# Editing a nanobody against the phospholipase C-beta C-terminal domain-containing protein

The target is a phospholipase C-beta C-terminal domain-containing protein from Euteleostomi, possibly just one domain of it: MEAQTVEELKQQKAFVREQRKQYKEMKDLVKKHHKKTMDMIKEHTAKYNEFQNDYQRRRSLLHKSVKRDGKKRASSSSPEHQLSSVEQELATLEKDSLQKMAELKEQQQQQLLDLRQEQYYSEKYQKHQHMKQLVEKLTAVAEECQTNQLKKLKEICESLEVVQAEV

The starting nanobody, numbered sequentially along its chain, is: QVQLAETGGGLVQPGGARTLSCAASESNFRRFVMGWYRQAPGKPRELVAEIPSNGNAHYGDSLKGRFTISRDNAANTVNLQMNNLAPEDTALYYCNAKDFAGVDQVDYWGQGTQVTVSS

The predicted pose of the binder on its target:
């Protein structure tokens, strides 16, 4: 009666089938996580571009206001007061937009970091559960092999008892 | 490139305690999952502890309860408090930083600090 090695037990169909199942499950999980990460990056990029376009649009409208007021300044107010006021509005717009863009970038970086770290731990947890299942499967295969070997020995002993009784 | 410098290794008697420290050179330290791994001779490197920026520490299966990881984001350091050390804890201990900022995870490793538990 030969002792089973770990490598011989790992070649059993039941163990190999479990390994194949686990490989597919992990591959599918990683693919799902990668897609979710790419989708978040795409959404973040779109939102950042919308904010940037809104800033450029608002800046452009202020420049158009300067051109229109410049053509009409002879009839209403001092050019120096209007230019100084518009220059202050442009400076305020730029300062506010830079601050809000920095806040958006920080929020988006934190959201992406949280998602990727959550995915990392989810994958580690699955790998840990897969390892436990493989150890349990290997143990079950080893016990089945021992039981089958004992069953064969019992059959041989019963056959010898029959032969002995015929004598 | 992130550079990691471990300190605090050395010889410890069984039942003793020791604190390992790792200093990182990167100014954006908070984005890393910081951790400690160990490798005993003839064995694979294994996770001891790791801690993301939110502070929710994770530990290796057999090490929880004896070891505590902490980080100081202002000082760019991560510490490992090891209590009730046994000869089985003898290993080269590595500081690790996992960067998730890019599409792929990137790992940075220190050179390691030796902890030897013997009577």
């Amino acid at each position: 009666m030969e002792a089973q090695t770990v490598e011989e037990l790992k070649q059993q169909k039941a163990f190999v089938r479990e390994q194949r199942k686990q490989y597919k499950e992990m591959k599918d999980l990683v693919k799902k996580h990668h897609k979710k990460t790419m989708d978040m990056i795409k959404e973040h990029t779109a939102k950042y571009n919308e904010f940037q376009n809104d800033y450029q649009r608002r800046r452009s409208l202020l420049h158009k206001s300067v051109k229109r007021d410049g053509k009409k300044r002879a009839s209403s107010s001092s050019p120096e007061h209007q230019l100084s006021s518009v220059e202050q509005e442009l400076a305020t717009l730029e300062k506010d937009s830079l601050q809000k863009m920095a806040e958006l970038k920080e929020q988006q970086q934190q959201q992406l970091l949280d998602l990727r770290q959550e995915q990392y731990y989810s994958e580690k947890y699955q790998k840990h559960q897969h390892m436990k299942q493989l150890v349990e499967k290997l143990t079950a295969v080893a016990e089945e092999c021992q039981t089958n070997q004992l069953k064969k020995l019992k059959e041989i002993c019963e056959s010898l008892e029959v032969v002995q009784a015929e004598v | 490139q992130v550079q990691l410098a471990e300190t605090g290794g050395g010889l410890v008697q069984p039942g003793g305690a020791r604190t390992l420290s790792c200093a990182a050179s990167e100014s954006n330290f908070r984005r890393f999952v910081m951790g400690w791994y160990r490798q005993a001779p003839g064995k694979p490197r294994e996770l001891v502890a790791e801690i993301p920026s939110n502070g929710n520490a994770h530990y290796g299966d057999s090490l929880k309860g004896r070891f505590t990881i902490s980080r100081d984001n202002a000082a760019n350091t991560v510490n490992l408090q090891m209590n009730n050390l046994a000869p089985e804890d003898t290993a080269l201990y590595y500081c690790n930083a996992k960067d998730f900022a890019g599409v792929d995870q990137v790992d940075y490793w220190g050179q390691g600090t030796q902890v030897t538990v013997s009577s």

All structures and binding effects described here are predicted by computer rather than measured in an experiment.

## Round 1: H58R

What happens when arginine replaces histidine in the binder's CDR2?

Predicted binding is weaker, so the starting design remains the parent, the design on which the next edits are made. Binder H58 rests against target Y121, and the variant cannot be placed reliably on the target. A flexible, charged side chain may be a poor substitute for a ring against this tyrosine.

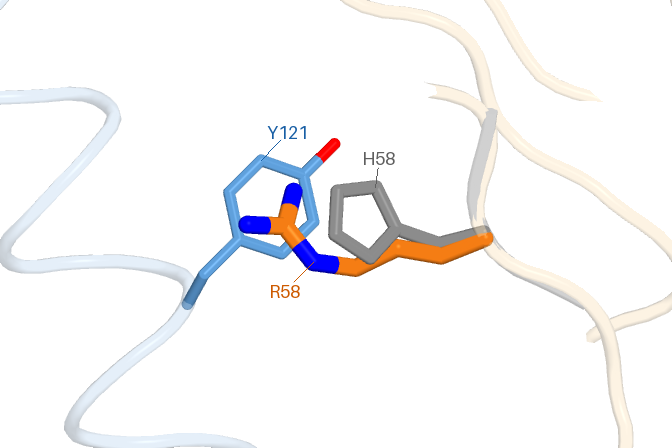
H58R laid onto the parent's pose near target Y121, with the old side chain gray, the new one orange and the target blue. Each close-up shows one of several predicted models, with close polar atoms joined by dashes; a bond that most other predictions lack is treated as absent in the text.

## Round 2: F100Y

How does adding a hydroxyl to this CDR3 ring affect the design?

It ranks far worse, and the edit is dropped. Binder F100 lies against target R116, Q117 and Y120 and makes a backbone hydrogen bond with R116. The variant has no dependable pose, but a plausible inference is that this site lacks room or a polar partner for the hydroxyl.

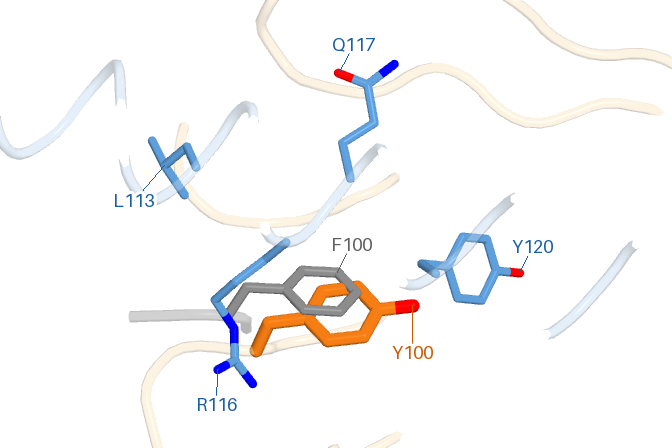
F100Y with target L113, R116, Q117 and Y120.

## Round 3: V33L+H58A+F100Y

What if that tyrosine comes with leucine in CDR1 and alanine in CDR2?

The result is a much poorer predicted binder, and the parent stays. In the parent, V33 touches target Q117 and H58 touches target Y121; where their replacements sit is uncertain. F100Y is very damaging alone, so this round says little about the other edits.

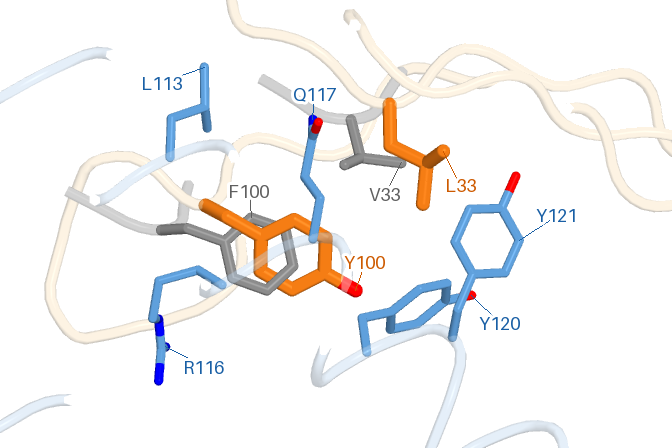
F100Y and V33L with target L113, R116, Q117, Y120 and Y121.

## Round 4: V33I+H58F+V103E

How do larger hydrophobic residues in CDR1 and CDR2 fare alongside an acid in CDR3?

Together they are predicted to be harmless, but bring no gain and are not kept. Binder I33 reaches beyond target Q117 to Y120 and Y121, while binder F58 touches target K124 as well as Y121. Binder E103 retains the backbone hydrogen bond to target R116 but loses valine's contact with target M38. These gains and losses may cancel.

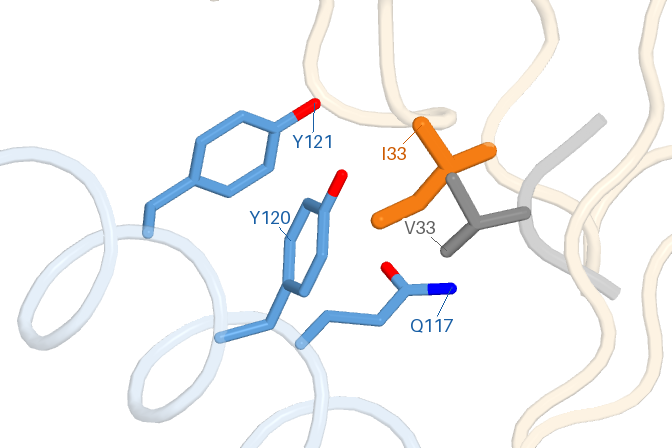
V33I with target Q117, Y120 and Y121.

## Round 5: Q105Y

Does replacing a CDR3 glutamine with tyrosine change the ranking?

The design ranks about the same, and the parent stays. Binder Q105 only grazes target R116 and Y120, whereas the new ring settles against Y120. Meanwhile, binder E50 stops packing against that tyrosine, which suggests that one contact is traded for another.

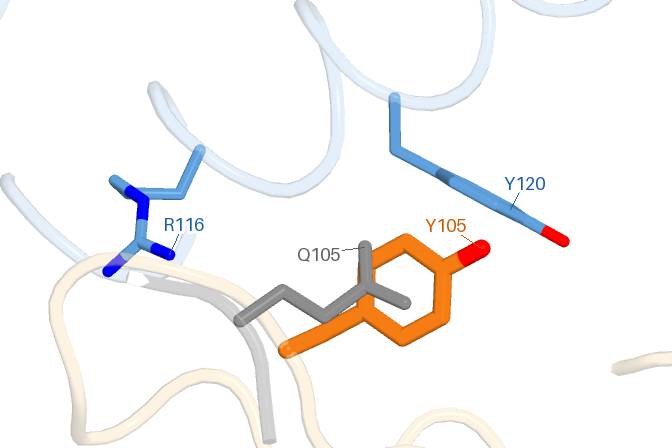
Q105Y with target R116 and Y120.

## Round 6: R31M+V33P+S53R

What follows from methionine and proline in CDR1, plus arginine in CDR2?

Predicted binding is far weaker, and the edits are discarded. In the parent, R31 lies against target L113, V33 against target Q117, and S53 skims both. The variant's placement is unresolved. Proline could distort the backbone or the new arginine could crowd the target helix, but no edit is isolated.

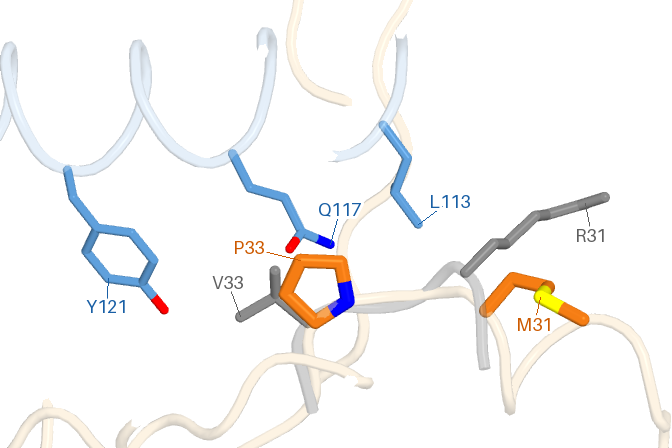
R31M and V33P laid onto the parent's pose, with target L113, Q117 and Y121.

## Round 7: H58Y+F100E+V103I

How does the binder respond to tyrosine in CDR2 with glutamate and isoleucine in CDR3?

It ranks far worse, leaving the parent in place. The edits alter the side chains facing target Y121, the R116/Q117/Y120 patch and M38, respectively, and no trustworthy pose emerges. Replacing the binder's well-packed F100 ring with a charge is a likely cause, though the other edits may contribute.

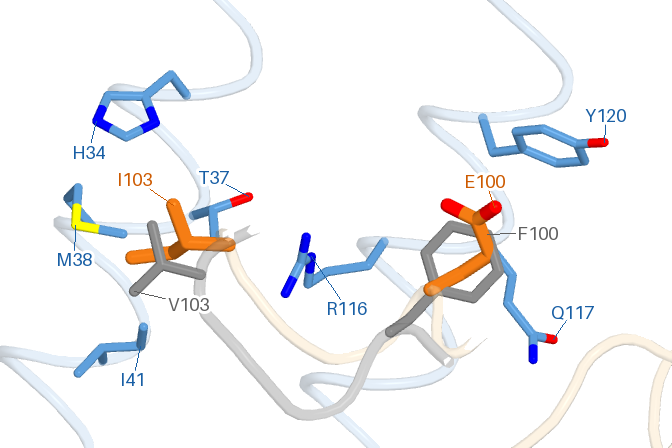
F100E and V103I laid onto the parent's pose, with target residues including M38, R116, Q117 and Y120.

## Round 8: F100Q+V103W+D104W

What if CDR3 exchanges its phenylalanine for glutamine and takes two tryptophans nearby?

This is predicted to be very harmful and is not carried forward. In the parent, V103 touches target M38 and D104 merely brushes target R116; the new contacts cannot be assigned. Nearby rings apparently do not make up for losing binder F100, and their bulk could cause trouble of its own.

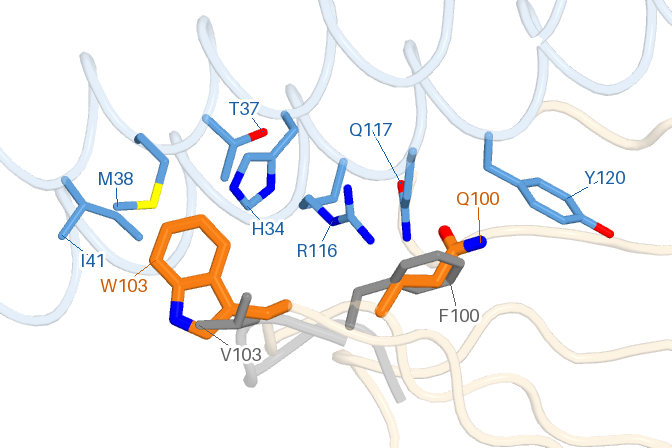
F100Q and V103W with target residues including M38, R116, Q117 and Y120.

## Round 9: P52I+N56R

What is the effect of placing isoleucine and arginine in CDR2?

Predicted binding is stronger, and this design becomes the parent. Binder P52 touches target Y121, whereas I52 spans target Q117, E118 and Y121. Binder N56 has no steady partner, but R56 forms a salt bridge with target E118 and leans on Y121. Broader packing and charge pairing may both help, although they are not tested separately.

The pose also shifts. Binder R30 and S53 gain backbone hydrogen bonds to target Q117, and binder V33 reaches target Y120. Binder E50 loses its hold on target Y121, and binder F100 leaves target Q117.

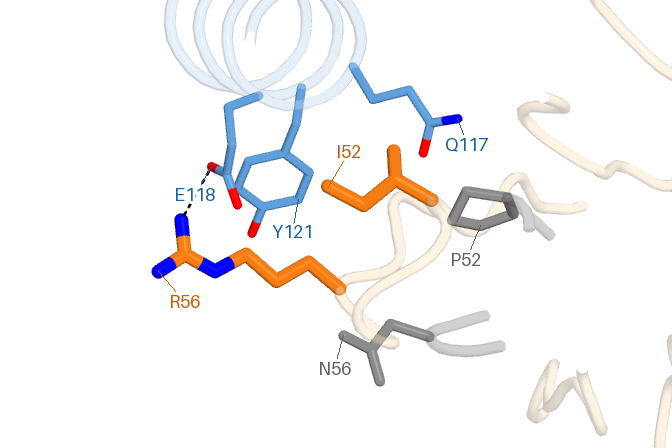
P52I+N56R with target Q117, E118 and Y121.

## Round 10: V33I

How does the new parent take one extra carbon at this CDR1 position?

It becomes a far poorer predicted binder, so valine stays. Binder V33 sits against target Q117 and Y120, and the isoleucine variant finds no reliable pose. The same edit is tolerated in round 4, with other edits and a different parent. The shifted pose may leave less room here.

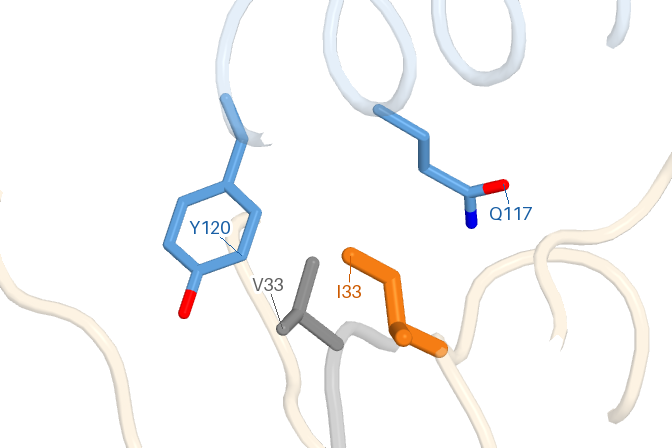
V33I with target Q117 and Y120.

## Round 11: R30Y+V33I

What happens when a CDR1 tyrosine accompanies that isoleucine?

The pair ranks far worse than the parent and is dropped. Binder R30 makes a backbone hydrogen bond to target Q117, but the variant's pose is too uncertain to show whether it survives. Because V33I alone causes a large loss, the effect of R30Y remains unknown.

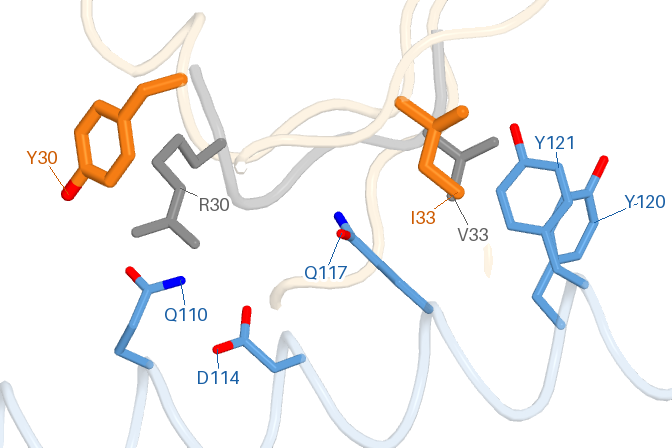
R30Y+V33I with target Q110, D114, Q117, Y120 and Y121.

## Round 12: R30K+N54Y

How do lysine in CDR1 and tyrosine in CDR2 fare together?

Predicted binding is much weaker, and neither is kept. The parent's R30 has its backbone hydrogen bond to target Q117, and its N54 hydrogen-bonds to target E118. Neither replacement can be located with confidence. Lysine preserves charge but not shape, and tyrosine is much bulkier than asparagine, so either could be responsible.

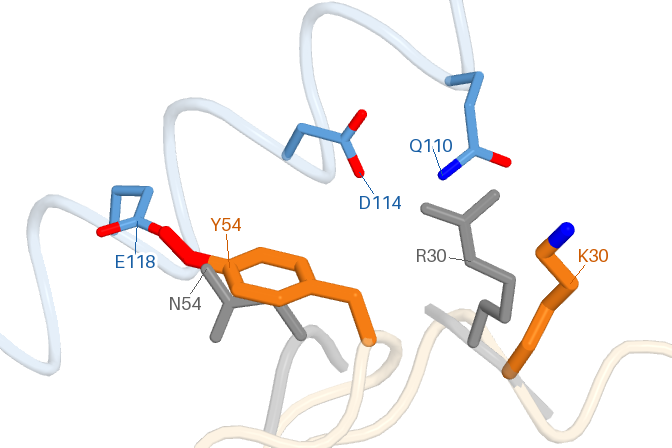
R30K+N54Y with target Q110, D114 and E118.

## Round 13: S53G+N54R+V103E

What do glycine and arginine in CDR2 do alongside glutamate in CDR3?

Predicted binding hardly changes, so the parent stays. Binder G53 keeps the backbone hydrogen bond to target Q117 but lacks serine's side-chain bond. Binder R54 rests on target D114 in place of asparagine's bond to E118, and binder I52 loses target Y121. Binder position 103 only skims target R116 either way. Positive charge near the target's acids may offset the losses.

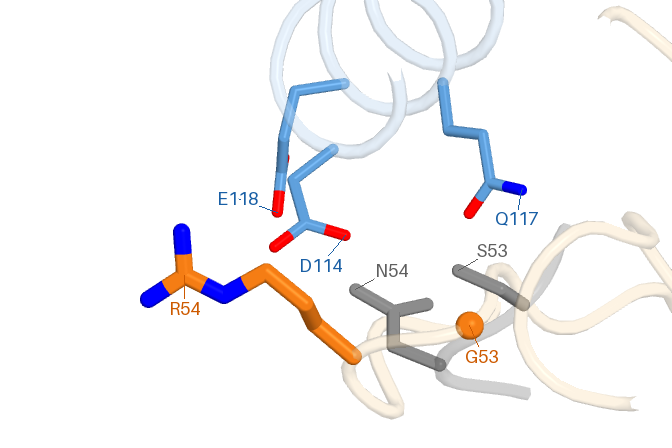
S53G and N54R with target D114, Q117 and E118.

## Round 14: H58F

How does phenylalanine fare at this CDR2 position as the only edit?

It is predicted to be helpful and joins the parent. Binder H58 lies against target K124 and H128 by this stage, whereas F58 meets target Y121 and Y125. A nonpolar ring plausibly suits these aromatic neighbors. Binder V33 and E50 also transfer their contacts from target Y120 to Y121, including E50's hydrogen bond.

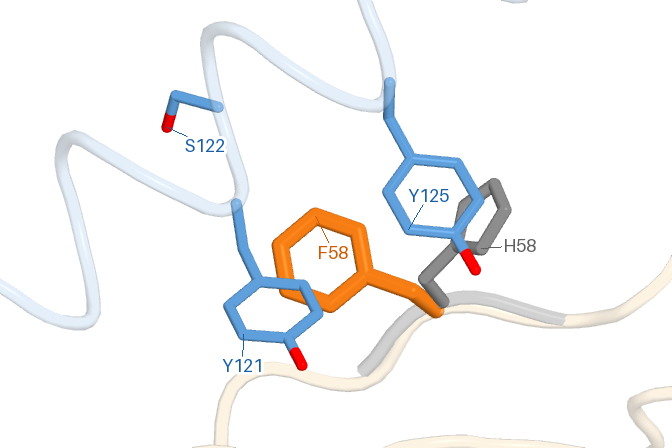
H58F with target Y121, S122 and Y125, the old binder laid onto the new pose.

## Round 15: V33A+N54T+A101E

What comes of alanine in CDR1, threonine in CDR2 and glutamate in CDR3?

The design is a better predicted binder, and all three edits carry forward. Binder A33 keeps valine's contact with target Y121 but not Q117. Binder T54 rests on target D114, replacing asparagine's hydrogen bond to E118. Binder E101, like the alanine before it, scarcely reaches target L113 and R116.

Elsewhere, binder R30 gains a backbone hydrogen bond to target Q110, and binder R56 and K98 gain packing against target E118 and Y120, respectively. Binder E50 loses its hydrogen bond to target Y121. The smaller residue at 33 may let the loops settle more closely, but no single edit can take the credit.

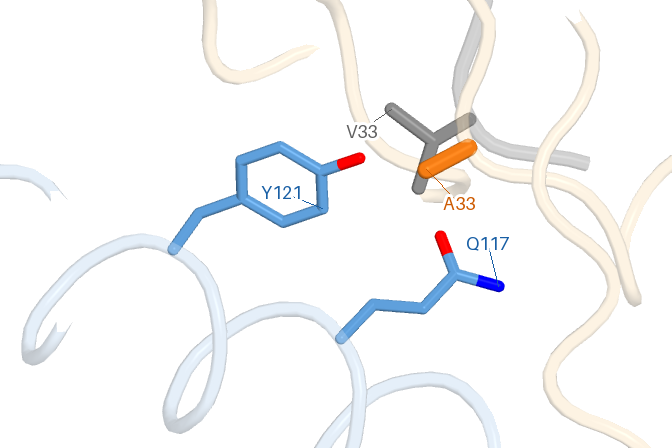
V33A with target Q117 and Y121.

## Round 16: S53G+T54D

What if neighboring CDR2 residues become glycine and aspartate?

The design ranks worse, and the parent stays. Glycine removes binder S53's side-chain hydrogen bonds to target D114 and Q117, leaving the backbone bond to Q117. Binder D54 finds no lasting partner, whereas T54 touches target D114. Binder R30 also loses its backbone bonds to target Q110 and Q117, and binder R56 its hydrogen bond to target S122. Since S53G is tolerated alongside arginine in round 13, repulsion between aspartate and the target's acids is a reasonable suspect, though the parents differ.

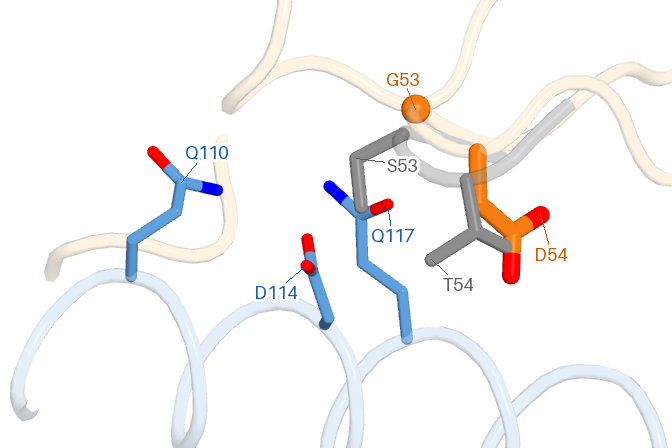
S53G+T54D with target Q110, D114 and Q117.

## Round 17: K98V

Does shortening a CDR3 lysine to valine matter?

The edit is predicted to be harmless, with no gain, and is not adopted. Binder K98 lies against target Y120, while V98 only brushes target Y121. The lysine's contact appears dispensable, perhaps because binder F100 and Q105 also cover target Y120.

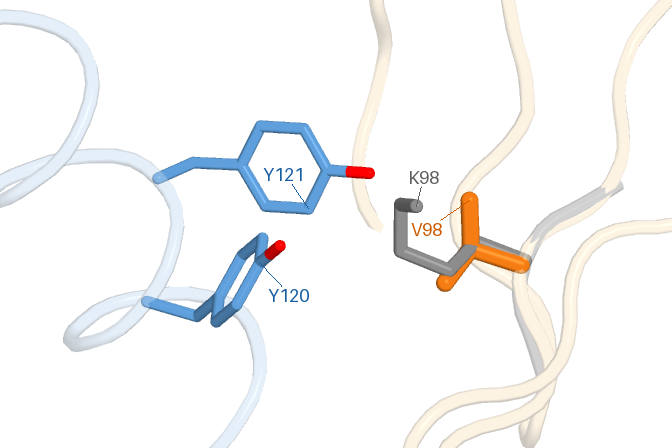
K98V with target Y120 and Y121.

## Round 18: F32Y+E101A+Q105P

How does tyrosine in CDR1 combine with alanine and proline in CDR3?

The design ranks about level with the parent, which is retained. Before and after, binder position 32 only grazes target Q117, and binder position 101 grazes target L113 and R116. Binder P105 preserves glutamine's contact with target Y120, and binder K98 gains one with target Y121. The largely unchanged contacts probably explain the result.

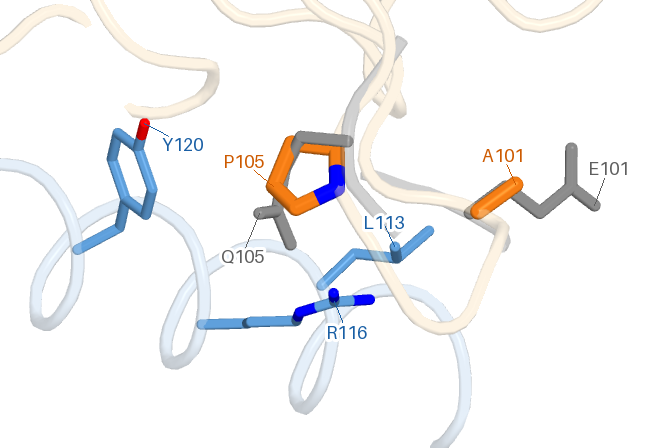
Q105P and E101A with target L113, R116 and Y120.

## V33A+P52I+N54T+N56R+H58F+A101E

The best design is the one from round 15, which includes the edits from rounds 9 and 14. Its predicted binding is far stronger than the starting nanobody's, and its interface is modelled with confidence.

Its sequence is: QVQLAETGGGLVQPGGARTLSCAASESNFRRFAMGWYRQAPGKPRELVAEIISTGRAFYGDSLKGRFTISRDNAANTVNLQMNNLAPEDTALYYCNAKDFEGVDQVDYWGQGTQVTVSS

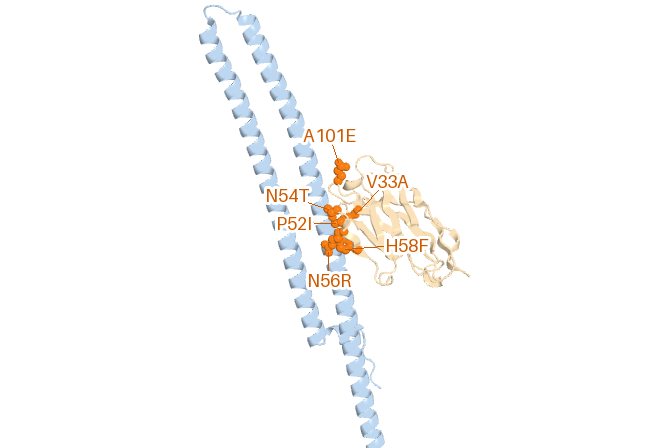
The whole final complex, with the target pale blue, the binder pale orange and side chains that differ from the start as orange spheres.

## What this target wants from a binder

The predictions favor a binder that follows the target's helical surface from Q110 to K132, with nonpolar side chains against its tyrosines. Binder F100 covers target R116, Q117, Y120 and Y121, binder I52 spans target Q117, E118 and Y121, and binder F58 meets target Y121 and Y125.

Around that core, they favor complementary charges and small polar groups. Binder R30 and R56 pair with target D114 and E118, while binder E50 and framework D61 pair with target K124 and K132. Binder S53 and T54 fit beside target D114. Backbone hydrogen bonds tie CDR3 to target R116, and CDR1 and CDR2 to target Q117.

The predictions argue against replacing binder F100, even with tyrosine, and against arginine at binder position 58. Binder position 33 is best kept as small as alanine or valine once I52 and R56 are present. Tyrosine or aspartate at binder position 54 also merits caution, though each appears only with another edit. Binder positions 32, 98, 101 and 105 tolerate the replacements tried, and an added contact there does not by itself mean stronger predicted binding.